# Mutating a nanobody against a DUF541 domain-containing protein

The starting design was a 118-residue nanobody, modelled against a DUF541 domain-containing protein from Xanthomonadaceae. All structures and outcomes here came from computational prediction, and real binding may differ.

Target: MTRALGRGCAALLLALCAPWATAQVNALPSLPHLLVKGDATRDVVPDRFTVSITLSALDMQPEVARERVQANLGALLTALKSGGAIAESIDASTFSVQPEHRYESQKRVYQGIRATRQLQVTFPDAEATRAFLAGLPAGEDVQLAGIEPTFSGEAALRGELKAEAMRQTRETAALLARSYGARLGSLYSVSDVAPSFTYGVQAGHWPSSRGRGVPPPPEGPAVIFDAPDAMDSIQVTGSRITPESLAVGTVTIAEHLYAIFLLAD

Starting nanobody: QVQLQESGGGLVQPGGSLRLSCAASGSISSIFVMGWYRQVPGKERELVATILRSGYENFADSARGRFTISRGNAKNTVYLQMNNLKPEDTAVYYCWSFSFGSSIVSTWGQGTQVTVSS

Backbone model:
Amino acid sequence: MTRALGRGCAALLLALCAPWATAQVNALPSLPHLLVKGDATRDVVPDRFTVSITLSALDMQPEVARERVQANLGALLTALKSGGAIAESIDASTFSVQPEHRYESQKRVYQGIRATRQLQVTFPDAEATRAFLAGLPAGEDVQLAGIEPTFSGEAALRGELKAEAMRQTRETAALLARSYGARLGSLYSVSDVAPSFTYGVQAGHWPSSRGRGVPPPPEGPAVIFDAPDAMDSIQVTGSRITPESLAVGTVTIAEHLYAIFLLAD
Amino acid sequence: QVQLQESGGGLVQPGGSLRLSCAASGSISSIFVMGWYRQVPGKERELVATILRSGYENFADSARGRFTISRGNAKNTVYLQMNNLKPEDTAVYYCWSFSFGSSIVSTWGQGTQVTVSS
Repeated sequence: MTRALGRGCAALLLALCAPWATAQVNALPSLPHLLVKGDATRDVVPDRFTVSITLSALDMQPEVARERVQANLGALLTALKSGGAIAESIDASTFSVQPEHRYESQKRVYQGIRATRQLQVTFPDAEATRAFLAGLPAGEDVQLAGIEPTFSGEAALRGELKAEAMRQTRETAALLARSYGARLGSLYSVSDVAPSFTYGVQAGHWPSSRGRGVPPPPEGPAVIFDAPDAMDSIQVTGSRITPESLAVGTVTIAEHLYAIFLLAD
Repeated sequence: QVQLQESGGGLVQPGGSLRLSCAASGSISSIFVMGWYRQVPGKERELVATILRSGYENFADSARGRFTISRGNAKNTVYLQMNNLKPEDTAVYYCWSFSFGSSIVSTWGQGTQVTVSS
């Protein structure tokens, strides 16, 4: 009874050429289907290094604190450009002003107003990055907040990896359909986020049966698959990013896709 | 404070060479970057070449391959060797330094004129 409706409805839906993007991304279809995953990765040598720097100044007068941060920013921008930083990459838009207190002899003592500006800048190679950071003082006014290695061709590479991941989903779905004596139908959905759904079975666990004859519908809220299979971000595995370690290792760029294909008879 | 004294500018024919010198004095122990900027009247100063304490060199595209930068004794003197000079290299050349001390300090020299014309 359920299969007769599934075959007819699936064929009609394909004939209407409706875009599948309007269906719920995380909902399983009621028709026979396959859920498949595509994974594509590439290890690349980073060619861009984004450095985060915090500028701050403390003064009893907010205007003085702000003026010191602005003066230090101006001088630092010139030094960054002179050190080979990519001028277009400089972003100093984040700014805050907050009161500061310190505890002295069991009392909270007002210290003044701290002006803080976050600066991000990108260097075109590890040598330029290392050379600049080696001279950066340890102090309150200018602090290194972090270094992130990246790849300038990342957008294009992600496009290539996504196409590869898509190809993998189609190939895997076709193989599975053939192996179980079915034919591959149309794409139902595709997402770069793992579908969130509850199966009655996971590794080593079976749902309890009740005597009602109809299993409860899957619930949306509480069970999330918590083992991510792919990373969309750059990974630096097994190393701490320091000025001395910038020339070591590669970064992994990964794309993953989840596709649901309908089955045909 | 850091003081910068430039020398070596002048008039030269196209294809010629000049060597600029900049000596730093005063509170020089924390100089991080020294180098050269240039300014054509009516325009902003632009980078020519710099050298970091580490020895890392940075050049503007217009200078790369034609100019070299070096640091002298005790790292308080910087030289700019300019070869194969072109009329578009005509500008006032300023020595510049940047220091991380108790505060961030940058200093400009007074400038030296370089003129490339026949």

Numbering runs sequentially along each chain rather than by an antibody scheme. The nanobody lay across two helical stretches of the target and the loops following them. Its CDR3 residues W96 and F98 covered target A75, L76, T78, A79 and S82, while I104 reached target N72 and V142. Binder Y37, T50 and N58 hydrogen-bonded to target S82. On the other stretch, binder L52 and Y56 in CDR2 sat around target A131, and binder F32 and F100 covered the surface from target F132 to P137.

## 1. L52T

Predicted affinity fell with L52T. The leucine had rested on target A131, and with threonine the nanobody could no longer be placed reliably. A shorter, more polar side chain probably covered this nonpolar spot less well. The starting sequence remained the working design.

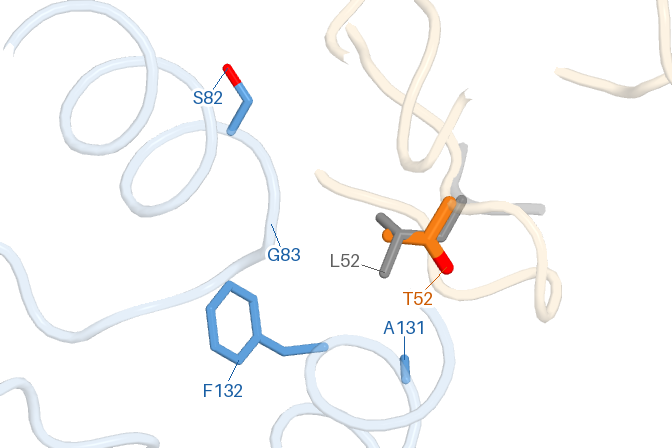
L52T, with the old side chain in gray, the new one in orange, and target S82, G83, A131 and F132 in blue. These views use one predicted model apiece and draw its polar contacts as dashes; some don't hold up in repeat predictions, and the text doesn't count them.

## 2. N58S

N58S was predicted to diminish binding and was dropped. The CDR2 asparagine had hydrogen-bonded to the backbone of target K81 and S82, near the end of a helix. Serine may have been too short to do the same, although the candidate gave no dependable binding geometry in which to check.

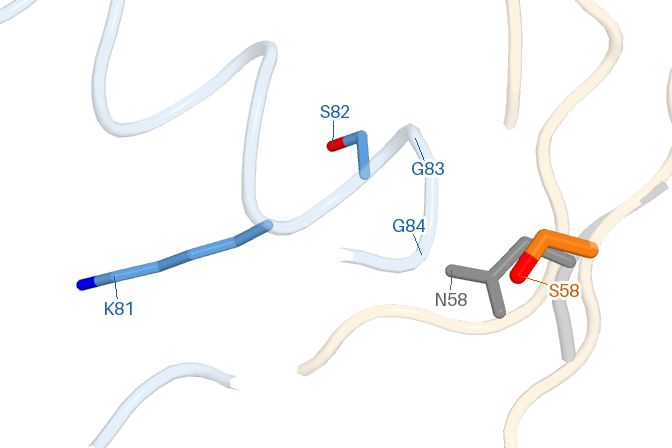
N58S beside target K81, S82, G83 and G84.

## 3. L52R

The L52R candidate was expected to be a much weaker binder and was set aside. Where leucine had met target A131, arginine introduced a long, charged side chain, and the nanobody's position became uncertain. The likely difficulty was burying a charge against a largely nonpolar surface.

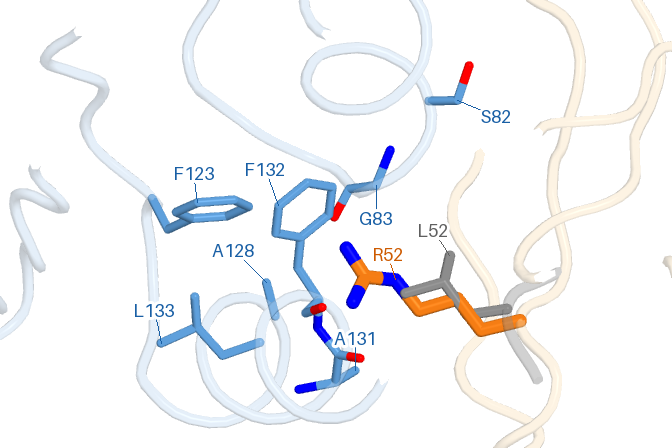
L52R laid onto the earlier design's pose, with target S82, G83, F123, A128, A131, F132 and L133.

## 4. S103P

S103P was predicted to boost binding, and this candidate became the working design. Neither serine nor proline made a lasting target contact from this CDR3 position, but nearby binder F100 gained packing against target F132. Proline restricts the backbone, so it may have helped indirectly, by holding the loop in a shape that suited its neighbours.

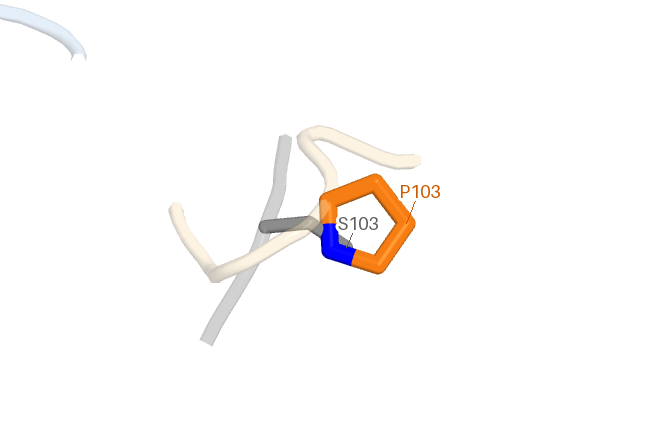
S103P, with no target residue near enough to be drawn.

## 5. L52Y

With L52Y, predicted affinity rose, and the mutation joined S103P in the working design. Tyrosine kept the contact with target A131, extended to G83 and F132, and hydrogen-bonded to the G83 backbone. Meanwhile binder T50 lost its packing on target S82, and binder N58 its hydrogen bond to target K81. The ring apparently filled space that leucine had left open and threonine could not reach, without carrying arginine's charge.

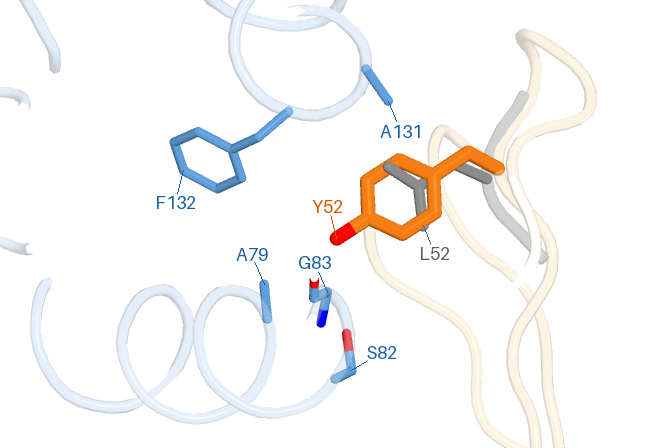
L52Y among target A79, S82, G83, A131 and F132.

## 6. I104L

The I104L candidate was predicted to bind more tightly and was carried forward. Leucine preserved the hydrogen bond from this CDR3 residue's backbone to target N72, along with packing on N72 and V142, but exchanged target A75 for L76. Binder S106 picked up A75, and binder T50 settled against target S82 again.

In return, binder Y52 lost its hydrogen bond to target G83, and binder F100 lost contact with target L76. Moving the side-chain branch one carbon outward probably gave a better overall fit to this hydrophobic patch.

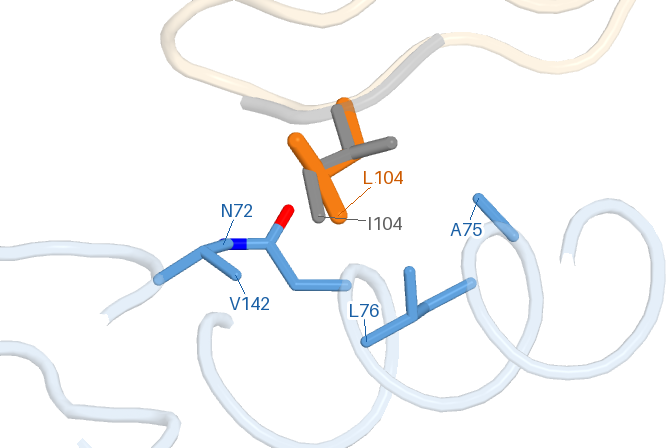
I104L with target N72, A75, L76 and V142.

## 7. Y56R

Y56R was predicted to be severely damaging and was not kept. Like the tyrosine, arginine lay against target E127, A128 and A131, and it even added a salt bridge to target D125. The only contact lost was between binder N58 and target G83, which hardly explained so large a drop. Perhaps a flexible side chain with an exposed ion pair was a poor replacement for a flat, rigid ring.

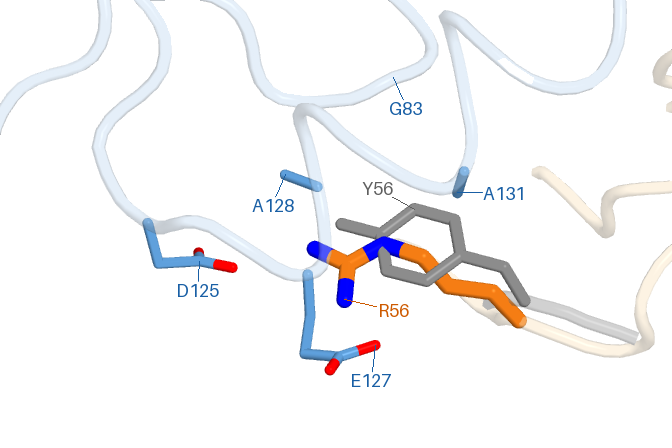
Y56R near target G83, D125, E127, A128 and A131.

## 8. S102R

Predicted affinity was essentially unchanged by S102R, so the working design kept its serine. In CDR3, a hydrogen bond to target D141 became a salt bridge, but the arginine also came close to the positive charge of target R68. Attraction and repulsion may have roughly cancelled.

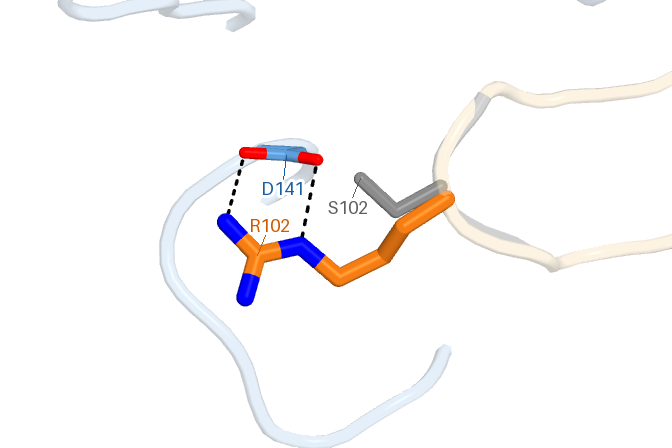
S102R and target D141.

## 9. Y56I

Predicted affinity fell steeply with Y56I, and tyrosine stayed. Its ring had spanned target E127, A128 and A131, whereas the isoleucine candidate found no convincing placement. Taken with the arginine result, this suggested that neither length nor hydrophobicity was enough here, and that the tyrosine's broad aromatic shape mattered.

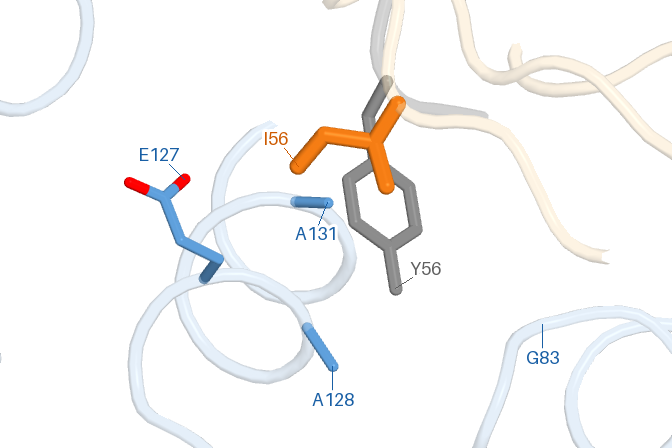
Y56I alongside target G83, E127, A128 and A131.

## 10. V33I

V33I was predicted to be tolerated, without a clear benefit, and was not adopted. This CDR1 valine had only grazed target S82, and isoleucine instead grazed A79. Elsewhere, binder F32 gained packing on target A134, while binder Y37 and Y52 gained hydrogen bonds to target S82 and the G83 backbone, respectively. The contacts did not explain why these additions brought no advantage.

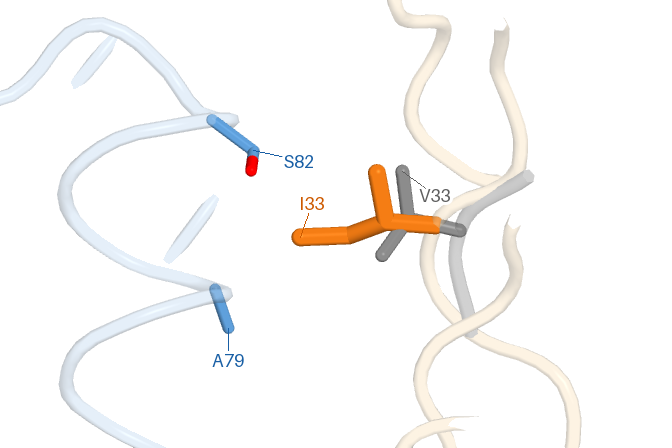
V33I with target A79 and S82.

## 11. V105T

The V105T candidate was expected to bind about as well as the working design, which stayed as it was. The CDR3 valine had no consistent contact with the target, and the similarly shaped threonine merely brushed target A75. An added hydroxyl presumably mattered little at the fringe of the interface.

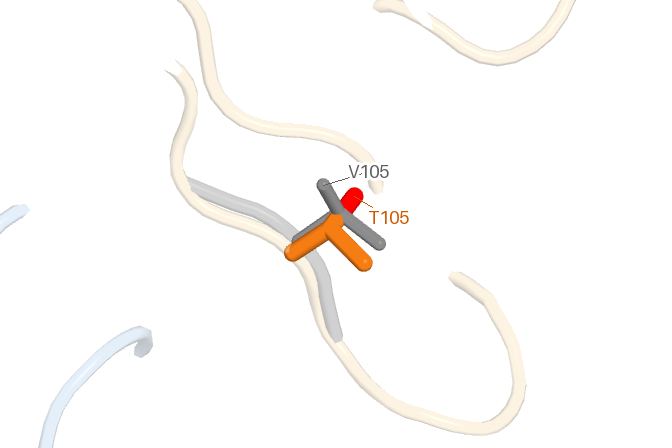
V105T, with no target residue within drawing distance.

## 12. W96S

With W96S the nanobody was predicted to bind far more weakly, and the mutation was discarded. Tryptophan had covered target T78, A79 and S82; with serine, no well-defined complex emerged. Small side chains leave this face of the helix open to a large ring, and serine probably left much of it uncovered.

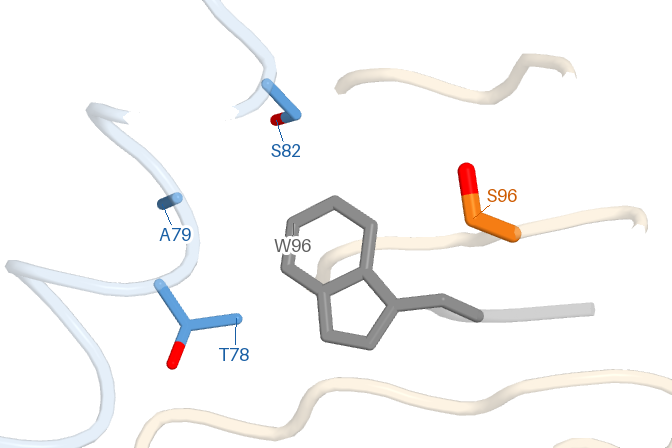
W96S opposite target T78, A79 and S82.

## 13. F100L

F100L was predicted to diminish binding sharply, so phenylalanine was retained. From CDR3 its ring had touched target F132, G135, L136 and P137, where the helix gives way to a loop. Leucine reached only G135. Although still hydrophobic, it seemed too short to span the patch.

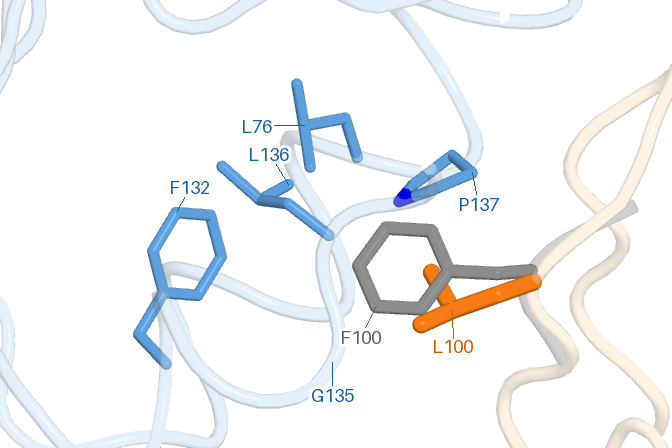
F100L with target L76, F132, G135, L136 and P137.

## 14. L104P

A large fall in predicted affinity followed L104P, and leucine stayed. Proline has no amide hydrogen to donate, and the backbone hydrogen bond to target N72 disappeared. Its ring touched target N72 and A75 but no longer L76 or V142, and binder S106 lost its contact with A75.

Binder Y52 regained its hydrogen bond to target G83, and binder F100 its contact with target L76, evidently without compensating. Unlike position 103, this site appeared to need both its backbone NH and a projecting side chain.

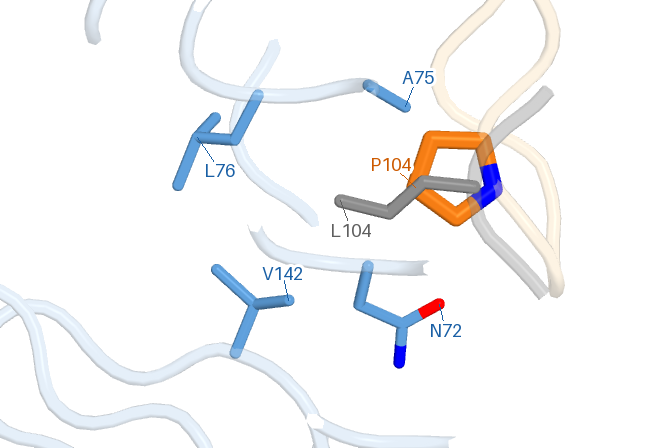
L104P beside target N72, A75, L76 and V142.

## 15. T50S

T50S was predicted to be neutral and was not taken forward. Serine reproduced both the hydrogen bond from CDR2 to the backbone of target S82 and the packing against that residue. The hydroxyl therefore looked like the useful part of threonine, with the methyl group contributing little.

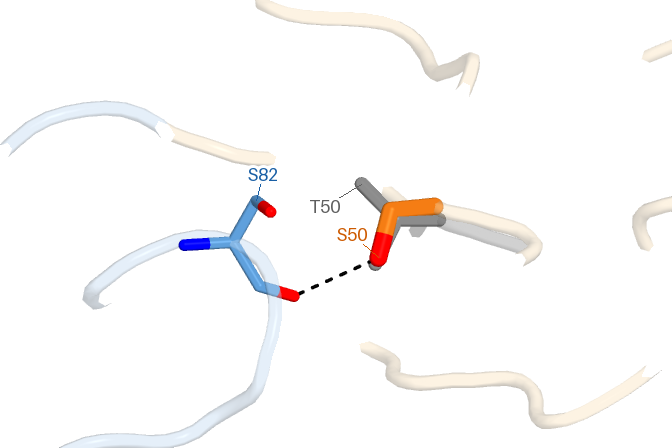
T50S next to target S82.

## 16. F100M

The F100M candidate was expected to be a weaker binder and did not replace the working design. Methionine held on to target F132, G135 and L136 but missed P137. Its longer reach may explain why the penalty was milder than with leucine, although it still lacked the breadth and rigidity of phenylalanine.

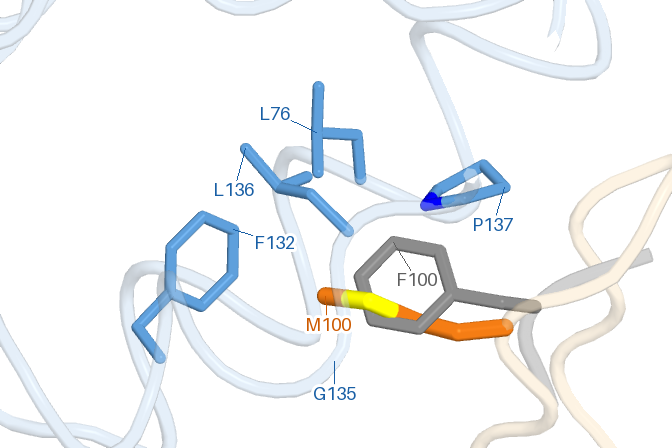
F100M amid target L76, F132, G135, L136 and P137.

## The final design

The best design overall was L52Y+S103P+I104L. It was predicted to bind much more tightly than the starting nanobody, with an interface modelled at moderate confidence.

Final nanobody: QVQLQESGGGLVQPGGSLRLSCAASGSISSIFVMGWYRQVPGKERELVATIYRSGYENFADSARGRFTISRGNAKNTVYLQMNNLKPEDTAVYYCWSFSFGSPLVSTWGQGTQVTVSS

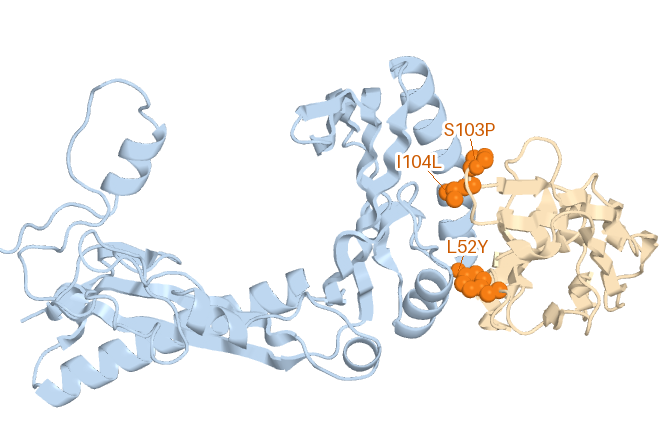
The whole final complex, with the target in pale blue, the binder in pale orange and the side chains of L52Y+S103P+I104L as orange spheres.

## What this target wants from a binder

The predictions favored broad aromatic side chains laid over a helical surface rich in small residues. Binder Y52 and Y56 covered the area around target A131, binder W96 covered target T78, A79 and S82, and binder F100 bridged target F132 to P137. Binder F32 and F98 fitted the same pattern but were never varied. In CDR3, the predictions also preferred leucine at 104, against target L76 and V142 with its backbone free to bond to N72, and proline at 103, which made no steady contact itself.

Among the binder's polar positions, asparagine at 58 was preferred to serine for meeting the target backbone around S82, while either threonine or serine served at 50. Conservative mutations at 33 and 105 made little predicted difference, as did arginine at 102.

The changes to avoid, by these predictions, were replacing the binder's rings at 56, 96 or 100 with nonaromatic side chains, putting threonine or arginine at 52, shortening 58, and placing proline at 104. New salt bridges brought no predicted gain, and the modelled interface seemed to depend more on side-chain shape and close nonpolar packing.